Antibody substitutions on the surface of a HAD family hydrolase

The surface this antibody covers lies mostly toward the C-terminal end of its target, a HAD family hydrolase. Helices, loops and parts of strands meet there, mixing hydrophobic and charged side chains. Every structure and binding effect below is a prediction model's presumably reasonable guess, and none is a measurement.

The target sequence: MAILISFDIDGTLEVGDPPGVLTLDMMRSAQDKGCWIGSCSDRTLSGQRDLWEHHDIRVDFVAAKPMLREIMSRFKADGYYHIGDREDLDKRYALDAGFEFLWPHEAILMPWFLSDDNPERP

The starting antibody variable domains: VH: QVQLVQSGAEVKKPGSSVKVSCKASGGSFSRSLFSWVRQAPGQGLEYLGEVVPLKDVTNYNKKFKGRVTITADKSTSTAYMELSSLRSEDTAVYYCARSEVVGWFTLDHFPYWGQGTMVTVSS VL: DVVMTQSPLSLPVTLGQPASISCRSSQSLLSGNGNSDLNWFQQRPGQSPRRLIYKGSNRASGVPDRFSGSGSGTDFTLKISRVEAEDVGVYYCMQNWSYPPTFGQGTKLEIK

Here is the predicted structure of the unmutated complex.
């Protein structure tokens, strides 16, 4: 099964400003499980690409938040999720495009982010 | 089976604080979302806030920000809600609720509720 | 906050007859996939709330098929096709689109 995961950067990922709770290792774990991953941010598209190159993460897309409907049309997935920290931006654009929406603190619960060799600790 | 067992009823004076516990069993405590909801006598339900124990991340209803603190203790699988500066209008039954991921796709909100804890603030 | 308004607030029903409860939100709960983040809960006398319906029309696990949810956007309905004695209680709608989640005032269902 293939899931598409769109990440906001600022307030969502550890590399954002402000930093969020999702880690780059979580992104890598989701990709290793066959998820499509990419960013959808208020940062410029080139700024997003530069960030991923710097951290050696092969993303499947970069986008601005209004582009989520276009991203959905480009990828065949069993589920489409956007993770972000702004109701009026991340949640509004995600739901208007037909994405499911997760707050960063909800997203960390998802099994897509578990490492096969890093079992959960109590 | 997922179960949520809350601490017993409390009678408090105005201006004091109350801390209600919610002991969880079943599933993964750390990979759950715990919510607190209250119900004043003869009235409806009101959301207070939530915690995710995995990263100790909280979010609060702004109506209660500054008075409510929600915490989790992974070692005892127990979530807590503390409400300070109590007023008579804080008299209510306080419920904890637990949300979990089901299968691969779904964060399933509010399938499990504790039995409730009556907090009475007598003037 | 999003205001959820239920009607009626009191609903006496004859056993075996249908019942219908309305819920209106002060803003749209609709997403582009057609779902609305509207939930229904039942609270039997002396018990904790129990989830019946999520995302507008999906029955929760273990909920009898006589319960159904419908509606979209701002207007929602919970229907019970044939009311049984065990259905006595208070019914709440809840939106989970805008933080914080907010509940309707409740509809008390009673048997005549």
């Amino acid at each position: 099964m293939a899931i598409l995961i769109s990440f906001d950067i600022d307030g969502t990922l550890e590399v954002g400003d402000p930093p969020g709770v999702l880690t780059l290792d979580m992104m890598r774990s989701a990709q290793d499980k066959g998820c499509w991953i990419g960013s959808c941010s208020d940062r410029t598209l080139s700024g997003q690409r530069d960030l991923w190159e710097h951290h050696d993460i092969r993303v499947d897309f970069v986008a601005a938040k209004p582009m989520l409907r276009e991203i959905m049309s480009r990828f065949k997935a069993d589920g489409y999720y956007h993770i972000g920290d702004r109701e009026d931006l991340d949640k509004r654009y995600a739901l208007d495009a037909g994405f499911e929406f997760l707050w960063p603190h909800e997203a960390i619960l998802m099994p897509w982010f578990l490492s096969d060799d890093n079992p959960e600790r109590p | 089976q997922v179960q949520l067992v809350q601490s017993g009823a409390e009678v408090k004076k105005p201006g004091s604080s109350v801390k209600v516990s919610c002991k969880a069993s079943g599933g993964s405590f750390s990979r759950s979302l715990f919510s607190w909801v209250r119900q004043a006598p003869g009235q409806g339900l009101e959301y207070l806030g939530e915690v995710v124990p995995l990263k100790d991340v909280t979010n609060y209803n702004k109506k209660f920000k500054g008075r409510v603190t929600i915490t989790a203790d992974k070692s005892t699988s127990t979530a807590y809600m503390e409400l300070s500066s109590l007023r008579s209008e804080d008299t209510a039954v306080y419920y904890c609720a637990r949300s979990e991921v089901v299968g691969w796709f779904t964060l399933d909100h509010f399938p499990y509720w504790g039995q409730g804890t009556m907090v009475t603030v007598s003037s | 906050d999003v205001v959820m308004t239920q009607s009626p607030l009191s609903l006496p029903v004859t056993l075996g007859q249908p019942a219908s409860i309305s819920c209106r939100s002060s803003q749209s709960l609709l997403s582009g996939n057609g779902n609305s983040d509207l939930n229904w809960f039942q609270q039997r006398p002396g018990q904790s709330p129990r989830r019946l319906i999520y995302k507008g029309s999906n029955r929760a696990s273990g909920v009898p098929d006589r319960f159904s949810g419908s509606g979209s956007g701002t207007d929602f309905t919970l229907k019970i096709s044939r009311v049984e004695a065990e259905d006595v209680g208070v019914y709440y709608c809840m939106q989970n689109w805008s933080y914080p989640p907010t509940f309707g005032q409740g509809t008390k269902l009673e048997i005549k």

Antibody residues carry H: for the heavy chain or L: for the light chain, while target residues have no prefix. Numbering is sequential along each chain.

The first mutant changes L to I at position H:33, and the predicted outcome for binding is a large improvement. In the first heavy-chain loop, leucine only grazes H105 and L109, whereas isoleucine settles against L109. Branching nearer the backbone probably suits this spot, even though H:V52 loses its contact with I108. This becomes the best design so far.

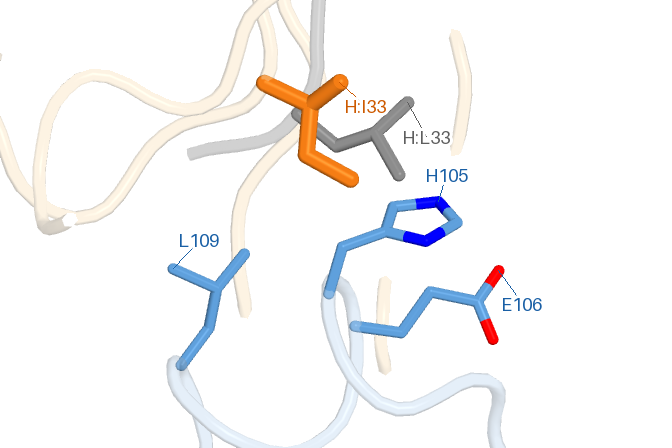
L to I at H:33 beside H105, E106 and L109, with the old side chain gray, the new one orange and target residues blue. Here and below, any dashes link polar atoms that lie close in one sampled model; the text follows the consensus of the predictions, so the two can differ.

The thing to know about R to K at position H:31 is that it greatly weakens the predicted interaction. Arginine hydrogen-bonds to the backbone of I108, L109 and M110 and rests against L109, L114 and E120. Lysine keeps only the L114 contact, and H:W104 loses its backbone bond to W112. Positive charge alone seems a poor replacement for arginine's spread of hydrogen-bond donors, so arginine stays.

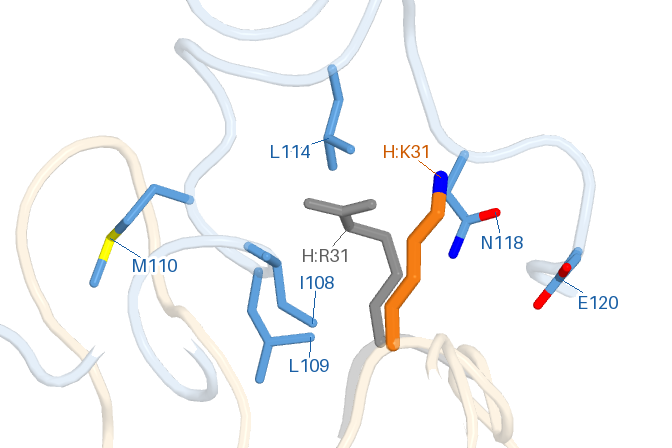
R to K at H:31, with I108, L109, M110, L114 and E120.

With W to E at position H:104, the binder is predicted to hold the target less tightly. From the third heavy-chain loop, tryptophan covers M1, I3, K33, P111 and W112, and its backbone bonds to W112. Glutamate merely brushes M1 and P111, and is probably too small and charged for this largely nonpolar patch. Tryptophan is retained.

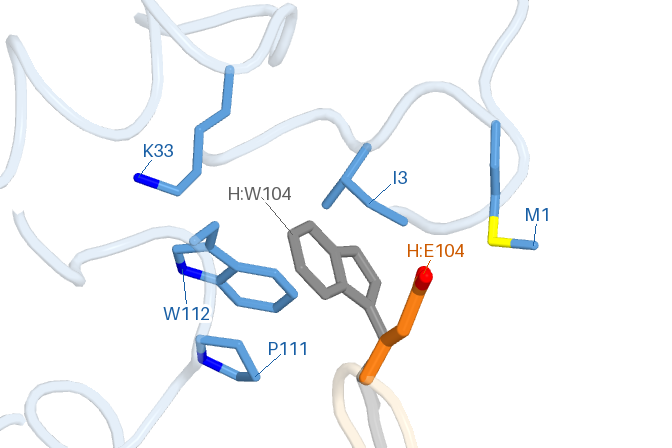
W to E at H:104, with M1, I3, K33, P111 and W112.

What is modeled next is E to I at position H:100 together with Y to K at position L:99, and the pair appears to enhance binding. Neither residue at H:100 makes steady contact with the target. At L:99, tyrosine hardly reaches E87, while lysine lies against W103. That contact may help, but neither substitution is tested alone. Both carry forward into the best design so far.

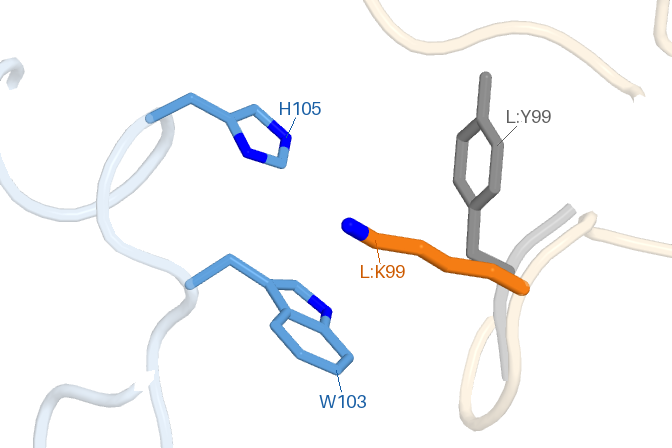
Y to K at L:99, with W103 and H105.

Two changes are made to the light chain: G to S at position L:32 and W to Y at position L:97. The computed outcome is a decline in binding. Position L:32 stays at the fringe of the interface. At L:97, tyrosine keeps the backbone bond to K91 and the L95 contact, but gives up tryptophan's packing against E87, K91 and R92. The smaller ring is a plausible cause, though this pair cannot establish it. Neither substitution is kept.

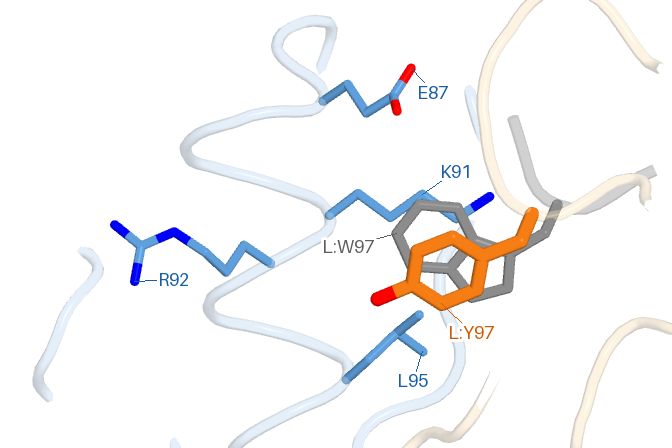
W to Y at L:97, with E87, K91, R92 and L95.

The thing to know about F to L at position H:105 is that it leaves the predicted interaction about the same. Both side chains touch M1 and Y81, and leucine trades I3 for W112. The aromatic ring therefore seems dispensable, but with no clear gain, the best design so far is unchanged.

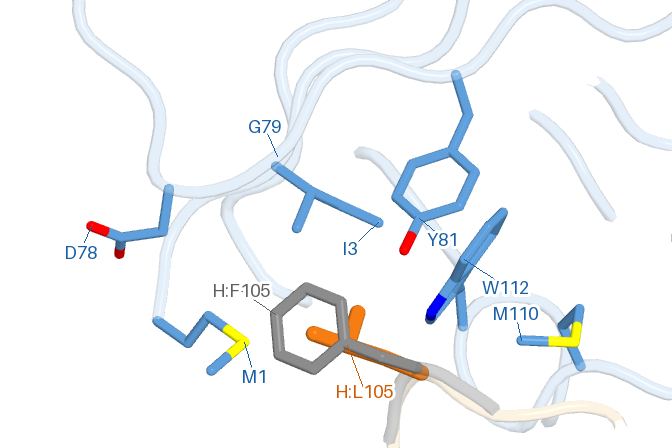
F to L at H:105, with M1, I3, Y81 and W112.

With V to L at position H:57, the modeled binder appears to bind about as tightly. Either residue, sitting in the second heavy-chain loop, nestles against V21 and H105. The extra carbon finds no new partner, and valine stays.

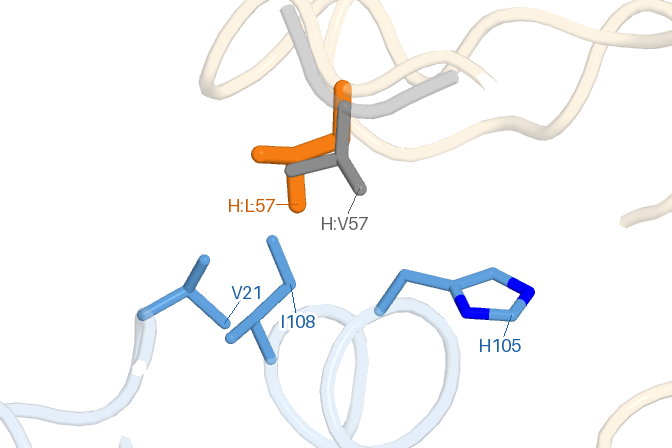
V to L at H:57, with V21, H105 and I108.

Modeled in this case is L to H at position L:30, which appears to leave binding essentially unaffected. Leucine skims L95, and histidine skims L95 and D96, as might be expected at the edge of an interface. A salt bridge appears between L:K55 and the target's E100 without evident net benefit. The mutant is set aside.

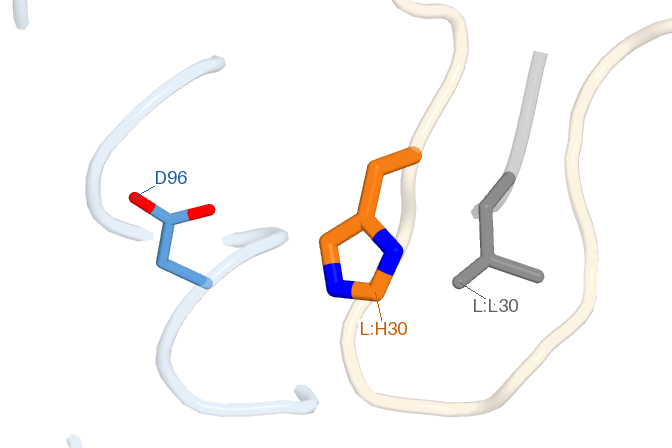
L to H at L:30, with D96.

Another mutant combines K to W at position H:55 with G to N at position L:32. The predicted outcome is a large decline. Tryptophan keeps lysine's contact with I108 and adds M26 and P122, while asparagine presses against G98, which glycine only grazes. These added contacts do not explain the loss, and neither substitution can be singled out. Both are dropped.

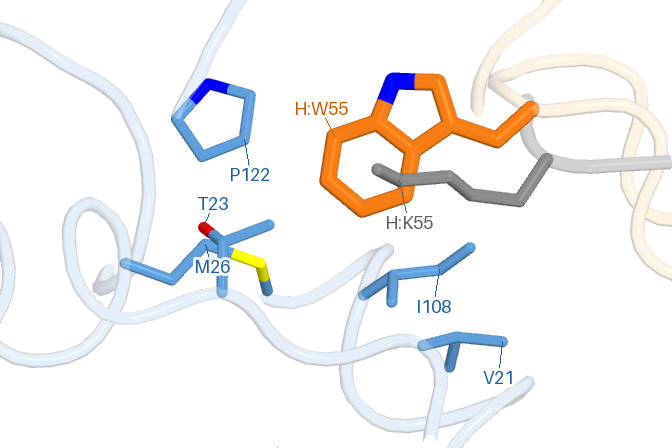
K to W at H:55, with M26, I108 and P122.

The main point about R to D at position H:31 is that it sharply weakens the computed interaction. Aspartate loses arginine's bonds to the backbone of I108 and L109, and makes only glancing contact with L109, L114 and E120 through P122. Neighboring contacts shift too, with H:V101 leaving M110. Repulsion from E120 may contribute, but since lysine also fares badly, arginine's reach and bonding pattern are the likelier explanation. Arginine remains.

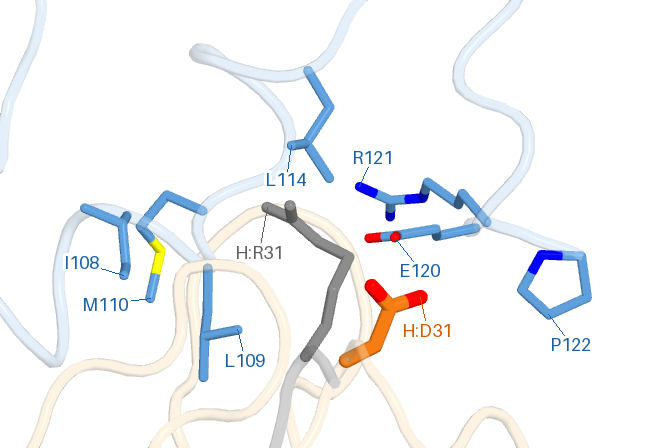
R to D at H:31, with I108, L109, L114 and E120.

With W to Y at position L:97 alone, the binder is expected to bind less tightly. Again the K91 backbone bond and the L95 contact survive, while packing against E87, K91 and R92 disappears. New light-chain contacts elsewhere apparently do not compensate. Tyrosine thus carries a cost even without the serine at L:32, and it is not adopted.

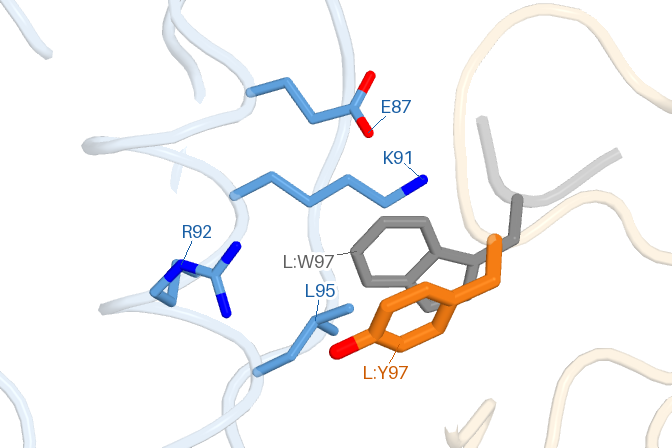
The single substitution W to Y at L:97, with E87, K91, R92 and L95.

What is modeled here is W to E at position L:97, and it appears to impair binding severely. Glutamate holds on to K91, backbone bond included, but loses E87, R92 and L95. An acid might look attractive beside K91 and R92, yet this helix seems to prefer a broad ring lying across the nonpolar parts of its side chains. Tryptophan keeps its place.

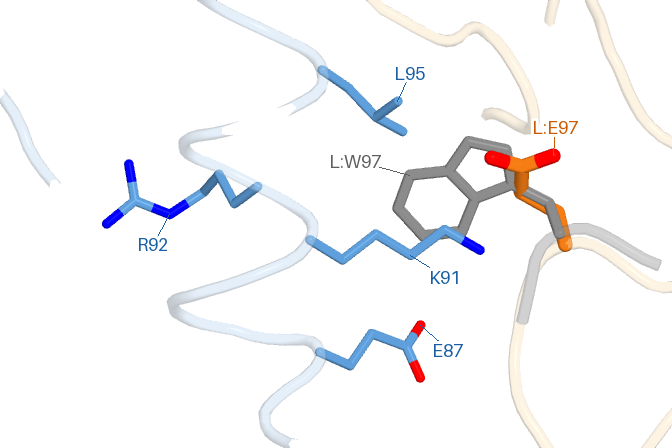
W to E at L:97, with E87, K91, R92 and L95.

A change is made to the heavy chain: V to T at position H:57. The predicted outcome for binding is a decline. Threonine resembles valine in shape but swaps a methyl for a hydroxyl, and it keeps V21 while losing H105. Since leucine is tolerated, nonpolar character probably matters more than exact size. Valine is kept.

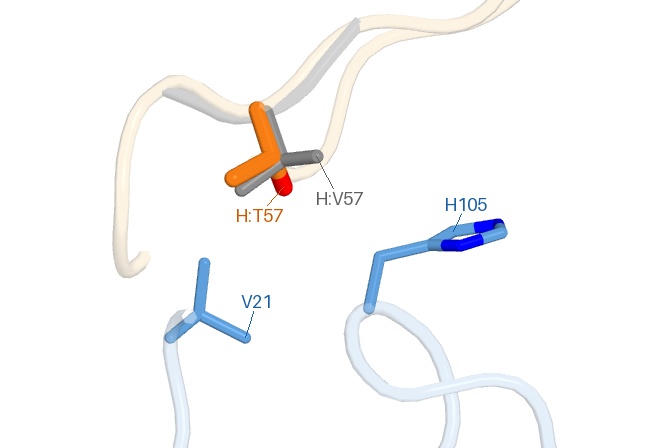
V to T at H:57, with V21 and H105.

The thing to know about F to N at position H:105 is that it strengthens the predicted interaction. Phenylalanine leans on M1, I3 and Y81, whereas asparagine hydrogen-bonds to Y81 and touches W112. Leucine also reaches W112 without a gain, which points to the hydrogen bond as the likely advantage. This substitution is kept.

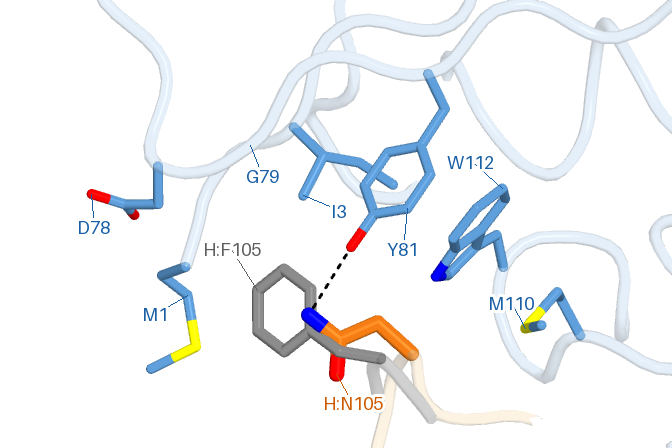
F to N at H:105, with M1, I3, Y81 and W112.

The best design of the series combines L to I at H:33, E to I at H:100, F to N at H:105 and Y to K at L:99. It is predicted to bind far better than the starting antibody, and its interface is modeled with confidence.

Its sequence: VH: QVQLVQSGAEVKKPGSSVKVSCKASGGSFSRSIFSWVRQAPGQGLEYLGEVVPLKDVTNYNKKFKGRVTITADKSTSTAYMELSSLRSEDTAVYYCARSIVVGWNTLDHFPYWGQGTMVTVSS VL: DVVMTQSPLSLPVTLGQPASISCRSSQSLLSGNGNSDLNWFQQRPGQSPRRLIYKGSNRASGVPDRFSGSGSGTDFTLKISRVEAEDVGVYYCMQNWSKPPTFGQGTKLEIK

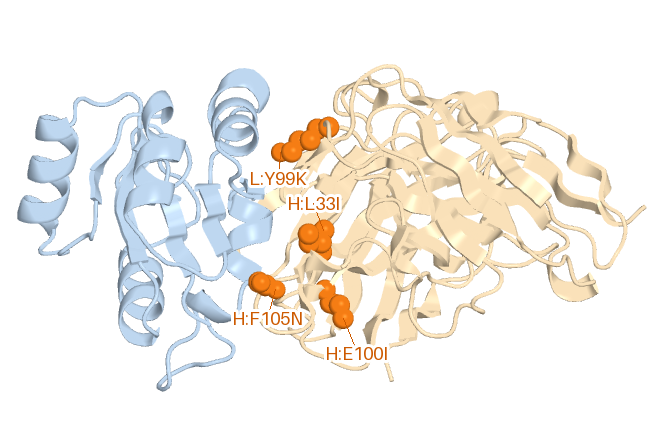
The whole final complex, with the target pale blue, the binder pale orange and side chains that differ from the start as orange spheres.

Against this target, the predictions favor three large anchors: arginine at H:31 bonding to the backbone around L109, tryptophan at H:104 over P111 and W112, and tryptophan at L:97 along the helix from E87 to L95. Around them, they favor isoleucine at H:33 against L109, nonpolar valine or leucine at H:57, and asparagine at H:105 to bond with Y81. Isoleucine at H:100 and lysine at L:99 are supported only as a pair.

The predictions argue against shrinking the anchors or making them acidic, against a hydroxyl at H:57, and against combining tryptophan at H:55 with asparagine at L:32. Even seemingly conservative swaps, such as lysine at H:31 or tyrosine at L:97, are expected to cost binding on this surface.